# Substitutions in an antibody Fv designed against a RelE/ParE family toxin

The starting design was an antibody Fv seated against a strongly basic, mostly helical face of a bacterial RelE/ParE family toxin from a type II toxin-antitoxin system. Binding was never measured; all structures and outcomes here are computed predictions.

Target sequence: MAKRPYAIAWTNPALQSLLEIAQYIQADNPTAARKLVKQIKTKVSRLARFPKSGRFVPEFPSSGLRELIVENYRIIYRILPGKSAVQILTVRHGARSFTFPKPSSPEGARPDDDK

Starting design: VH: EVQLVESGGGLVQPGGSLRLSCAASGFTFSTYDMNWVRQAPGKGLEWVGEILIVVLRGTTHYAESVKGRFTISRDDSKNSLYLQMNSLKTEDTAVYYCARDGGGGYGYLTPEDFFAPWGQGTTVTVSS VL: DIVMTQTPLSLSVTPGQPASISCKSSQSLLDDDGFNALNWVLQKPGQSPQRLIYEASNRDSGVPDRFSGSGSGTDFTLKISRVEAEDVGVYYCMQDADLPTFGQGTKLEIK

Numbering is sequential along each chain. Binder residues are marked heavy-chain or light-chain, and all others belong to the target.

Two acidic clusters met the toxin. Heavy-chain D33, E50 and D101 formed salt bridges with the patch of R34, K38 and K41, while light-chain D31, D32, D33 and E55 engaged K43, R46 and R49. Around them, heavy-chain V55 and L56 of CDR-H2 covered L18 and V37, and CDR-H3 stretched from the strand residues A7 and I8 to T42 and S45.

Each step was made on the best design so far, called the template, and compared with it.

## Step 1: light-chain F35→L

With light-chain F35→L, the binder was predicted to bind the target less avidly. In CDR-L1, the phenylalanine had rested against R46 and F50. The variant could not be placed reliably, so the cause is an inference: leucine may have been a poor replacement for a flat ring beside an arginine and another aromatic. The starting design remained the template.

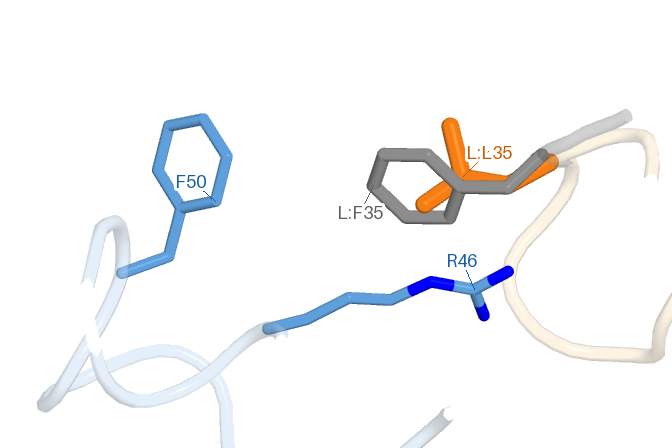
Light-chain F35→L beside R46 and F50, with the old side chain gray, the new one orange and target residues blue. These views use one predicted model apiece and draw its polar contacts as dashes; the text counts only contacts that most of the models share.

## Step 2: heavy-chain D33→Y and light-chain D33→S

Relative to the template, heavy-chain D33→Y with light-chain D33→S seemed to strongly disfavor complex formation in the model. The CDR-H1 aspartate had paired with K38 and K41, and the CDR-L1 aspartate with K43 and R46. No dependable pose emerged, and the pair was dropped. Removing charge from both clusters probably hurt, though neither substitution was isolated.

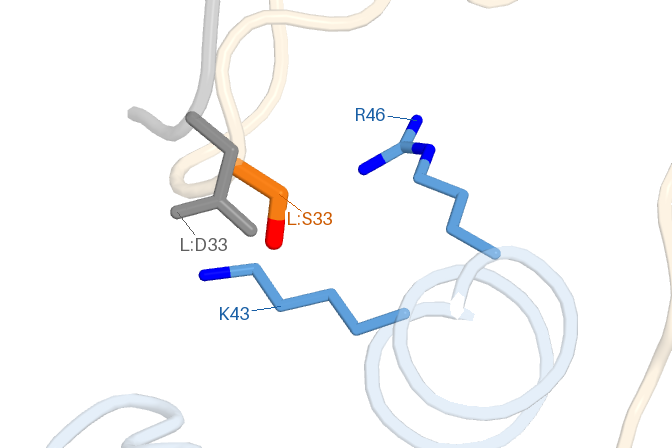
Light-chain D33→S near K43 and R46, with the variant laid onto the template's pose.

## Step 3: light-chain F35→I

The binder was altered by light-chain F35→I, and its predicted grip loosened. As with leucine, the ring's contacts with R46 and F50 gave way to an uncertain placement. Aliphatic bulk apparently did not suit this site, and the phenylalanine stayed.

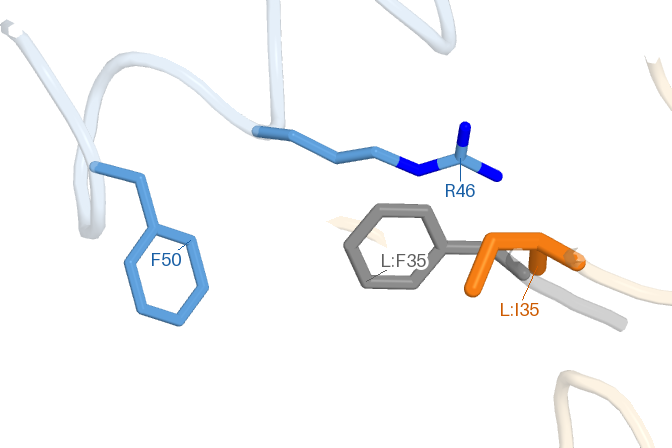
Light-chain F35→I beside R46 and F50.

## Step 4: heavy-chain Y108→F and light-chain D33→I

The variant carrying heavy-chain Y108→F and light-chain D33→I was expected to bind far less tightly than the template. The CDR-H3 tyrosine had leaned on A7, and the aspartate had bridged K43 and R46. The variant had no trustworthy pose and was set aside. Losing a charge seemed likelier to matter than losing a hydroxyl, but this step could not separate them.

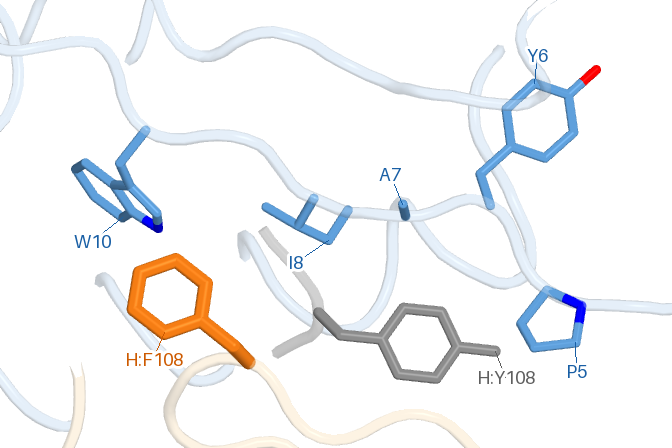
Heavy-chain Y108→F near P5, Y6, A7, I8 and W10.

## Step 5: light-chain D98→Q

With light-chain D98→Q, the modelled binder held the target less avidly. This CDR-L3 aspartate had only grazed R34, and the variant's position was unresolved, so direct contacts did not explain the loss. Longer-range attraction to the basic surface may have contributed. The aspartate was kept.

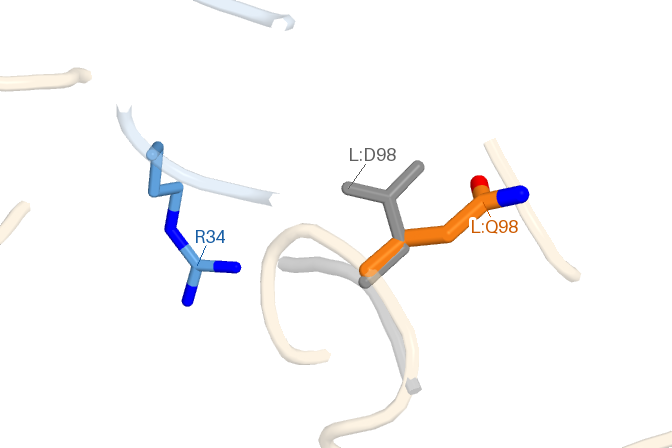
Light-chain D98→Q near R34.

## Step 6: heavy-chain E50→F and V55→T

Compared with the template, heavy-chain E50→F and V55→T were predicted to disfavor the complex heavily. In CDR-H2, the glutamate had paired with R34 and K38, while the valine had lain against L18 and V37. The variant found no convincing seat and was discarded. Either removing the charge or bringing a hydroxyl to a nonpolar patch could have been responsible.

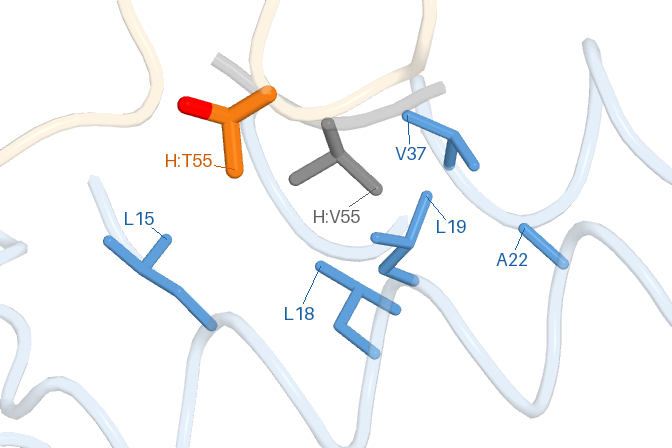
Heavy-chain V55→T near L15, L18, L19, A22 and V37, with the variant laid onto the template's pose.

## Step 7: light-chain D32→Y

Light-chain D32→Y was introduced, and the computed grip loosened greatly. The CDR-L1 aspartate had formed a salt bridge with K43; the tyrosine's contacts could not be established. This single change suggested that the site needed the charge, had little room for a ring, or both. The template stood.

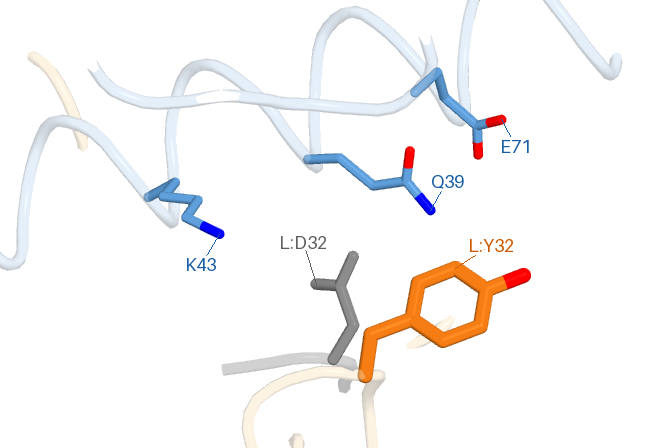
Light-chain D32→Y near Q39, K43 and E71.

## Step 8: heavy-chain E50→W

Taken alone, heavy-chain E50→W gave a variant predicted to bind far less tightly. The glutamate had bridged R34 and K38, and without it no reliable pose was found. A large neutral indole probably fitted poorly beside two positive side chains, so the template kept its glutamate.

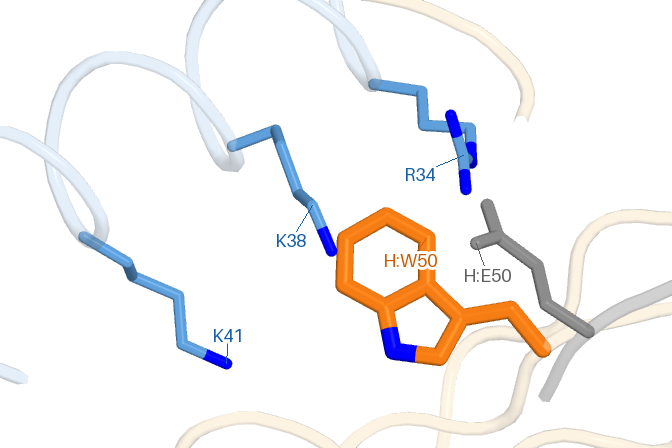
Heavy-chain E50→W near R34, K38 and K41.

## Step 9: heavy-chain L109→Y and light-chain D32→W

With heavy-chain L109→Y and light-chain D32→W, the binder was expected to bind much less avidly. The CDR-H3 leucine had nestled against I8 and K41, and the aspartate had paired with K43. The variant's placement was uncertain, and it was dropped. The light-chain change echoed step 7, leaving the heavy-chain change's share unknown.

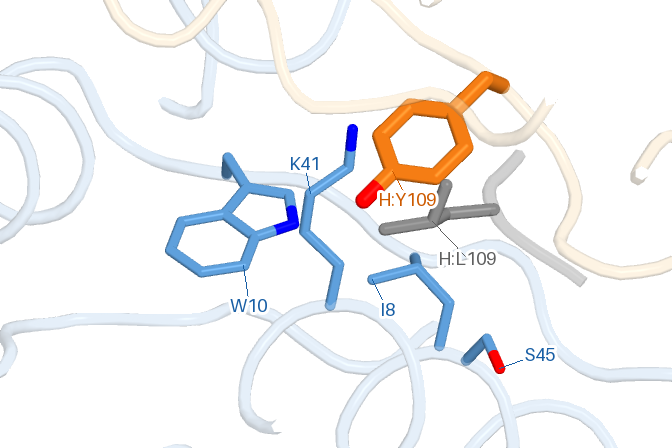
Heavy-chain L109→Y near I8, W10, K41 and S45, with the variant laid onto the template's pose.

## Step 10: light-chain F35→E

Relative to the template, light-chain F35→E seemed to leave predicted complex formation about the same. Glutamate still lay against R46 but no longer against F50, and light-chain E55 lost its salt bridge with R49. An aromatic ring was therefore not essential. Negative charge near R46 may have offered compensation that leucine and isoleucine could not. The substitution was not adopted.

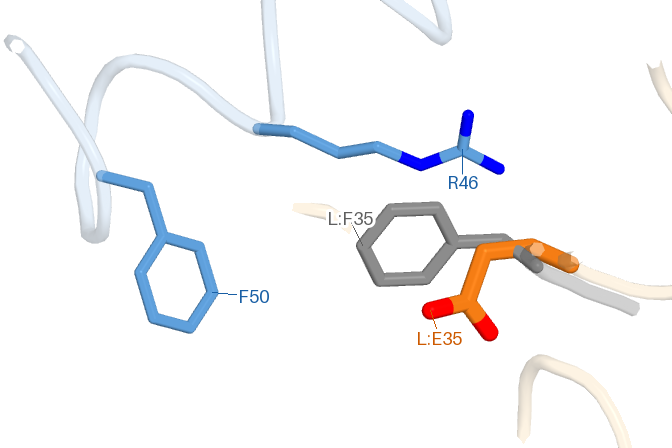
Light-chain F35→E beside R46 and F50.

## Step 11: heavy-chain Y108→G

The binder was altered by heavy-chain Y108→G, and its modelled grip stayed much as it was. Packing against A7 gave way to a faint contact with I8, and light-chain D96 replaced heavy-chain D101 as a partner of K38. The tyrosine apparently contributed little in this pose. The template was unchanged.

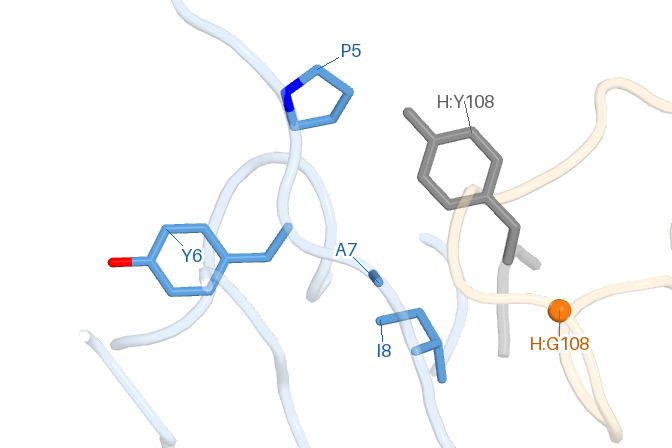
Heavy-chain Y108→G near P5, Y6, A7 and I8.

## Step 12: heavy-chain Y106→R and G107→R

The variant with heavy-chain Y106→R and G107→R was predicted to bind about as tightly as the template. The tyrosine had only brushed R110, and the glycine I8 and A9. Both arginines merely skimmed the strand between I8 and W10, which may explain why added positive charge was tolerated. Neither was kept.

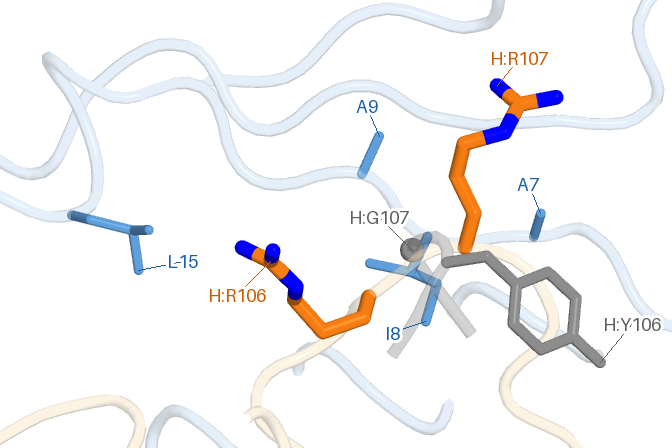
Heavy-chain Y106→R and G107→R near A7, I8, A9 and L15, with the old binder laid onto the new pose.

## Step 13: heavy-chain G103→N

With heavy-chain G103→N, the binder was predicted to bind far more avidly. The CDR-H3 glycine had made no lasting contact, whereas asparagine hydrogen-bonded to T42. The pose shifted, and K41 gained a salt bridge from heavy-chain D101, a backbone hydrogen bond from heavy-chain G104 and packing from heavy-chain Y106. A short polar anchor in place of flexible glycine plausibly settled the loop against the helix. This variant became the template.

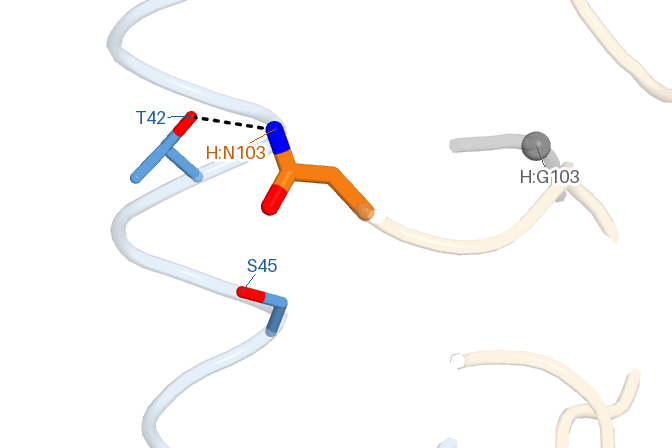
Heavy-chain G103→N near T42 and S45, with the old binder laid onto the new pose.

## Step 14: heavy-chain L52→N

Against the new template, heavy-chain L52→N left computed complex formation essentially unaffected. The CDR-H2 leucine had lightly touched R34 and K38, and asparagine found no steady partner. K38 lost its salt bridges with heavy-chain D33, E50 and D101 but gained one with light-chain D96, again suggesting that its partners were exchangeable. The leucine was retained.

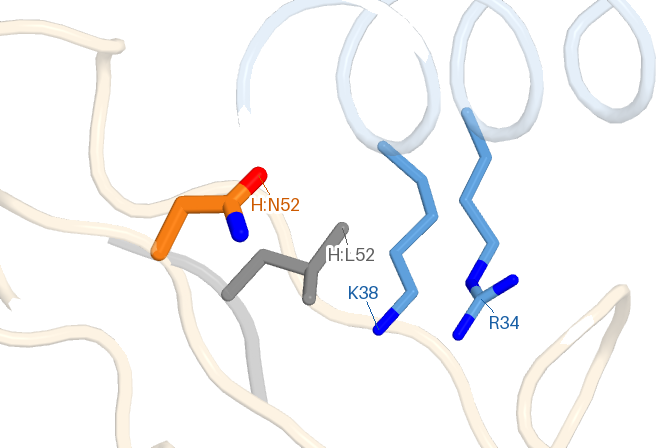
Heavy-chain L52→N near R34 and K38.

## Step 15: heavy-chain Y106→I and light-chain D33→Q

Heavy-chain Y106→I and light-chain D33→Q were made together, and the predicted grip loosened sharply. Isoleucine preserved the tyrosine's contacts with W10, L15 and K41. Glutamine still rested on K43 but traded the salt bridges with K43 and R46 for a hydrogen bond to R46. Heavy-chain L52 gained packing against R34, while heavy-chain D101 and G104 lost their bonds to K41. Weaker polar pairing at either site could explain the decline, and the pair was rejected.

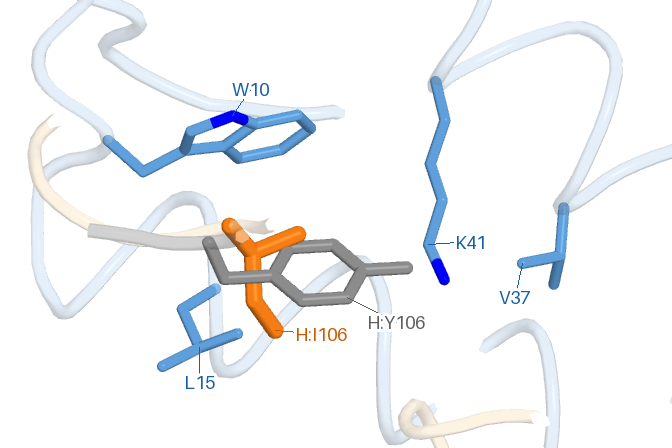
Heavy-chain Y106→I near W10, L15, V37 and K41.

## Step 16: heavy-chain N103→Y and G107→I

The variant bearing heavy-chain N103→Y and G107→I was expected to bind much less tightly. Tyrosine gave up the hydrogen bond to T42 and only grazed K41, T42 and S45. The glycine had bonded backbone to backbone with W10, whereas isoleucine just brushed I8. Heavy-chain Y108 also lost its packing against A9, and heavy-chain L109 its packing and backbone bond with I8. Bulk at either position may have lifted the loop off the strand. The template stood.

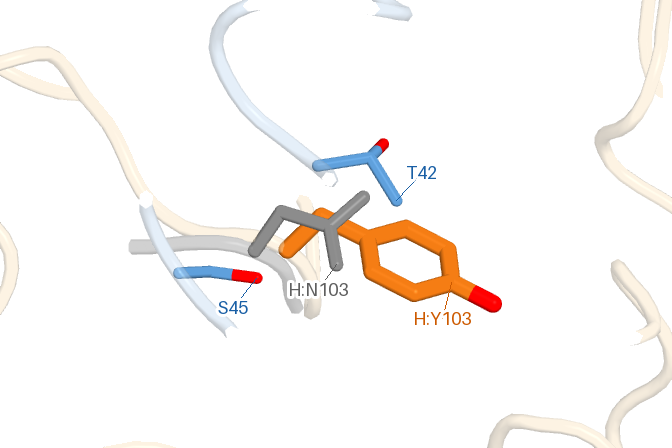
Heavy-chain N103→Y near T42 and S45.

## Step 17: heavy-chain I53→D and light-chain N58→T

With heavy-chain I53→D and light-chain N58→T, the binder was predicted to bind more avidly. The CDR-H2 isoleucine had lacked a steady contact, but aspartate formed a salt bridge with K41, which lost those with heavy-chain D33 and D101. In CDR-L2, threonine turned a glancing contact with R49 into a hydrogen bond. Heavy-chain L52 settled against R34, and the backbones of heavy-chain V55 and L56 bonded to Q23 and Q26, respectively. Both new side chains suited their basic partners, though neither could be credited alone. Both were carried forward.

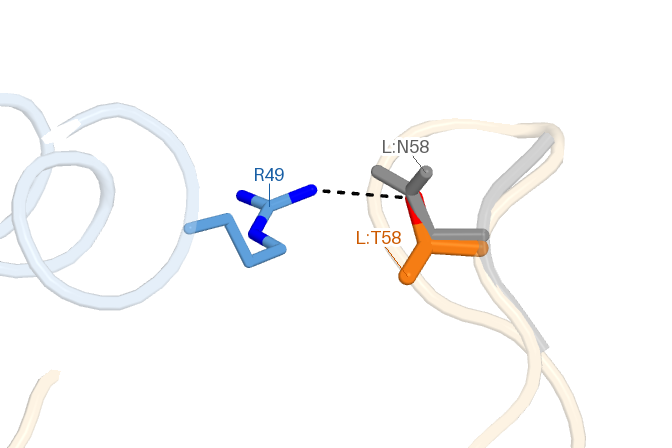
Light-chain N58→T beside R49.

## The design with heavy-chain I53→D, heavy-chain G103→N and light-chain N58→T

The best design carried these three substitutions. It had a confidently modelled interface and was predicted to bind far better than the starting design.

Final design: VH: EVQLVESGGGLVQPGGSLRLSCAASGFTFSTYDMNWVRQAPGKGLEWVGEILDVVLRGTTHYAESVKGRFTISRDDSKNSLYLQMNSLKTEDTAVYYCARDGNGGYGYLTPEDFFAPWGQGTTVTVSS VL: DIVMTQTPLSLSVTPGQPASISCKSSQSLLDDDGFNALNWVLQKPGQSPQRLIYEASTRDSGVPDRFSGSGSGTDFTLKISRVEAEDVGVYYCMQDADLPTFGQGTKLEIK

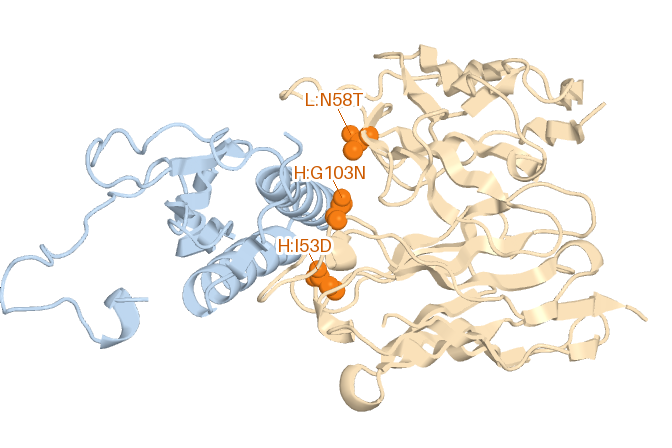
The whole final complex, with the target pale blue, the binder pale orange and side chains that differ from the start as orange spheres.

## What the predictions favored

The predictions favored acidic side chains along the target's basic helix. Light-chain D31, D32, D33 and E55 served K43, R46 and R49, while heavy-chain D33, E50, D53 and D101 served R34, K38 and K41. Single substitutions made the strongest case for light-chain D32 and heavy-chain E50. Light-chain D33 was replaced only in paired changes, all of which fared far worse.

They also favored small hydrogen-bonding residues, most clearly heavy-chain N103 opposite T42 and possibly light-chain T58 opposite R49. In the final pose, heavy-chain G107 and L109 paired with the target's strand backbone, while heavy-chain V55, L56 and Y106 covered nonpolar surface around W10, L15, L18 and V37. Light-chain position 35 accepted phenylalanine or glutamate.

The changes to avoid were aromatics in place of the salt-bridging acids, leucine or isoleucine at light-chain 35, glutamine at light-chain 98, and added bulk at heavy-chain 103 and 107 together.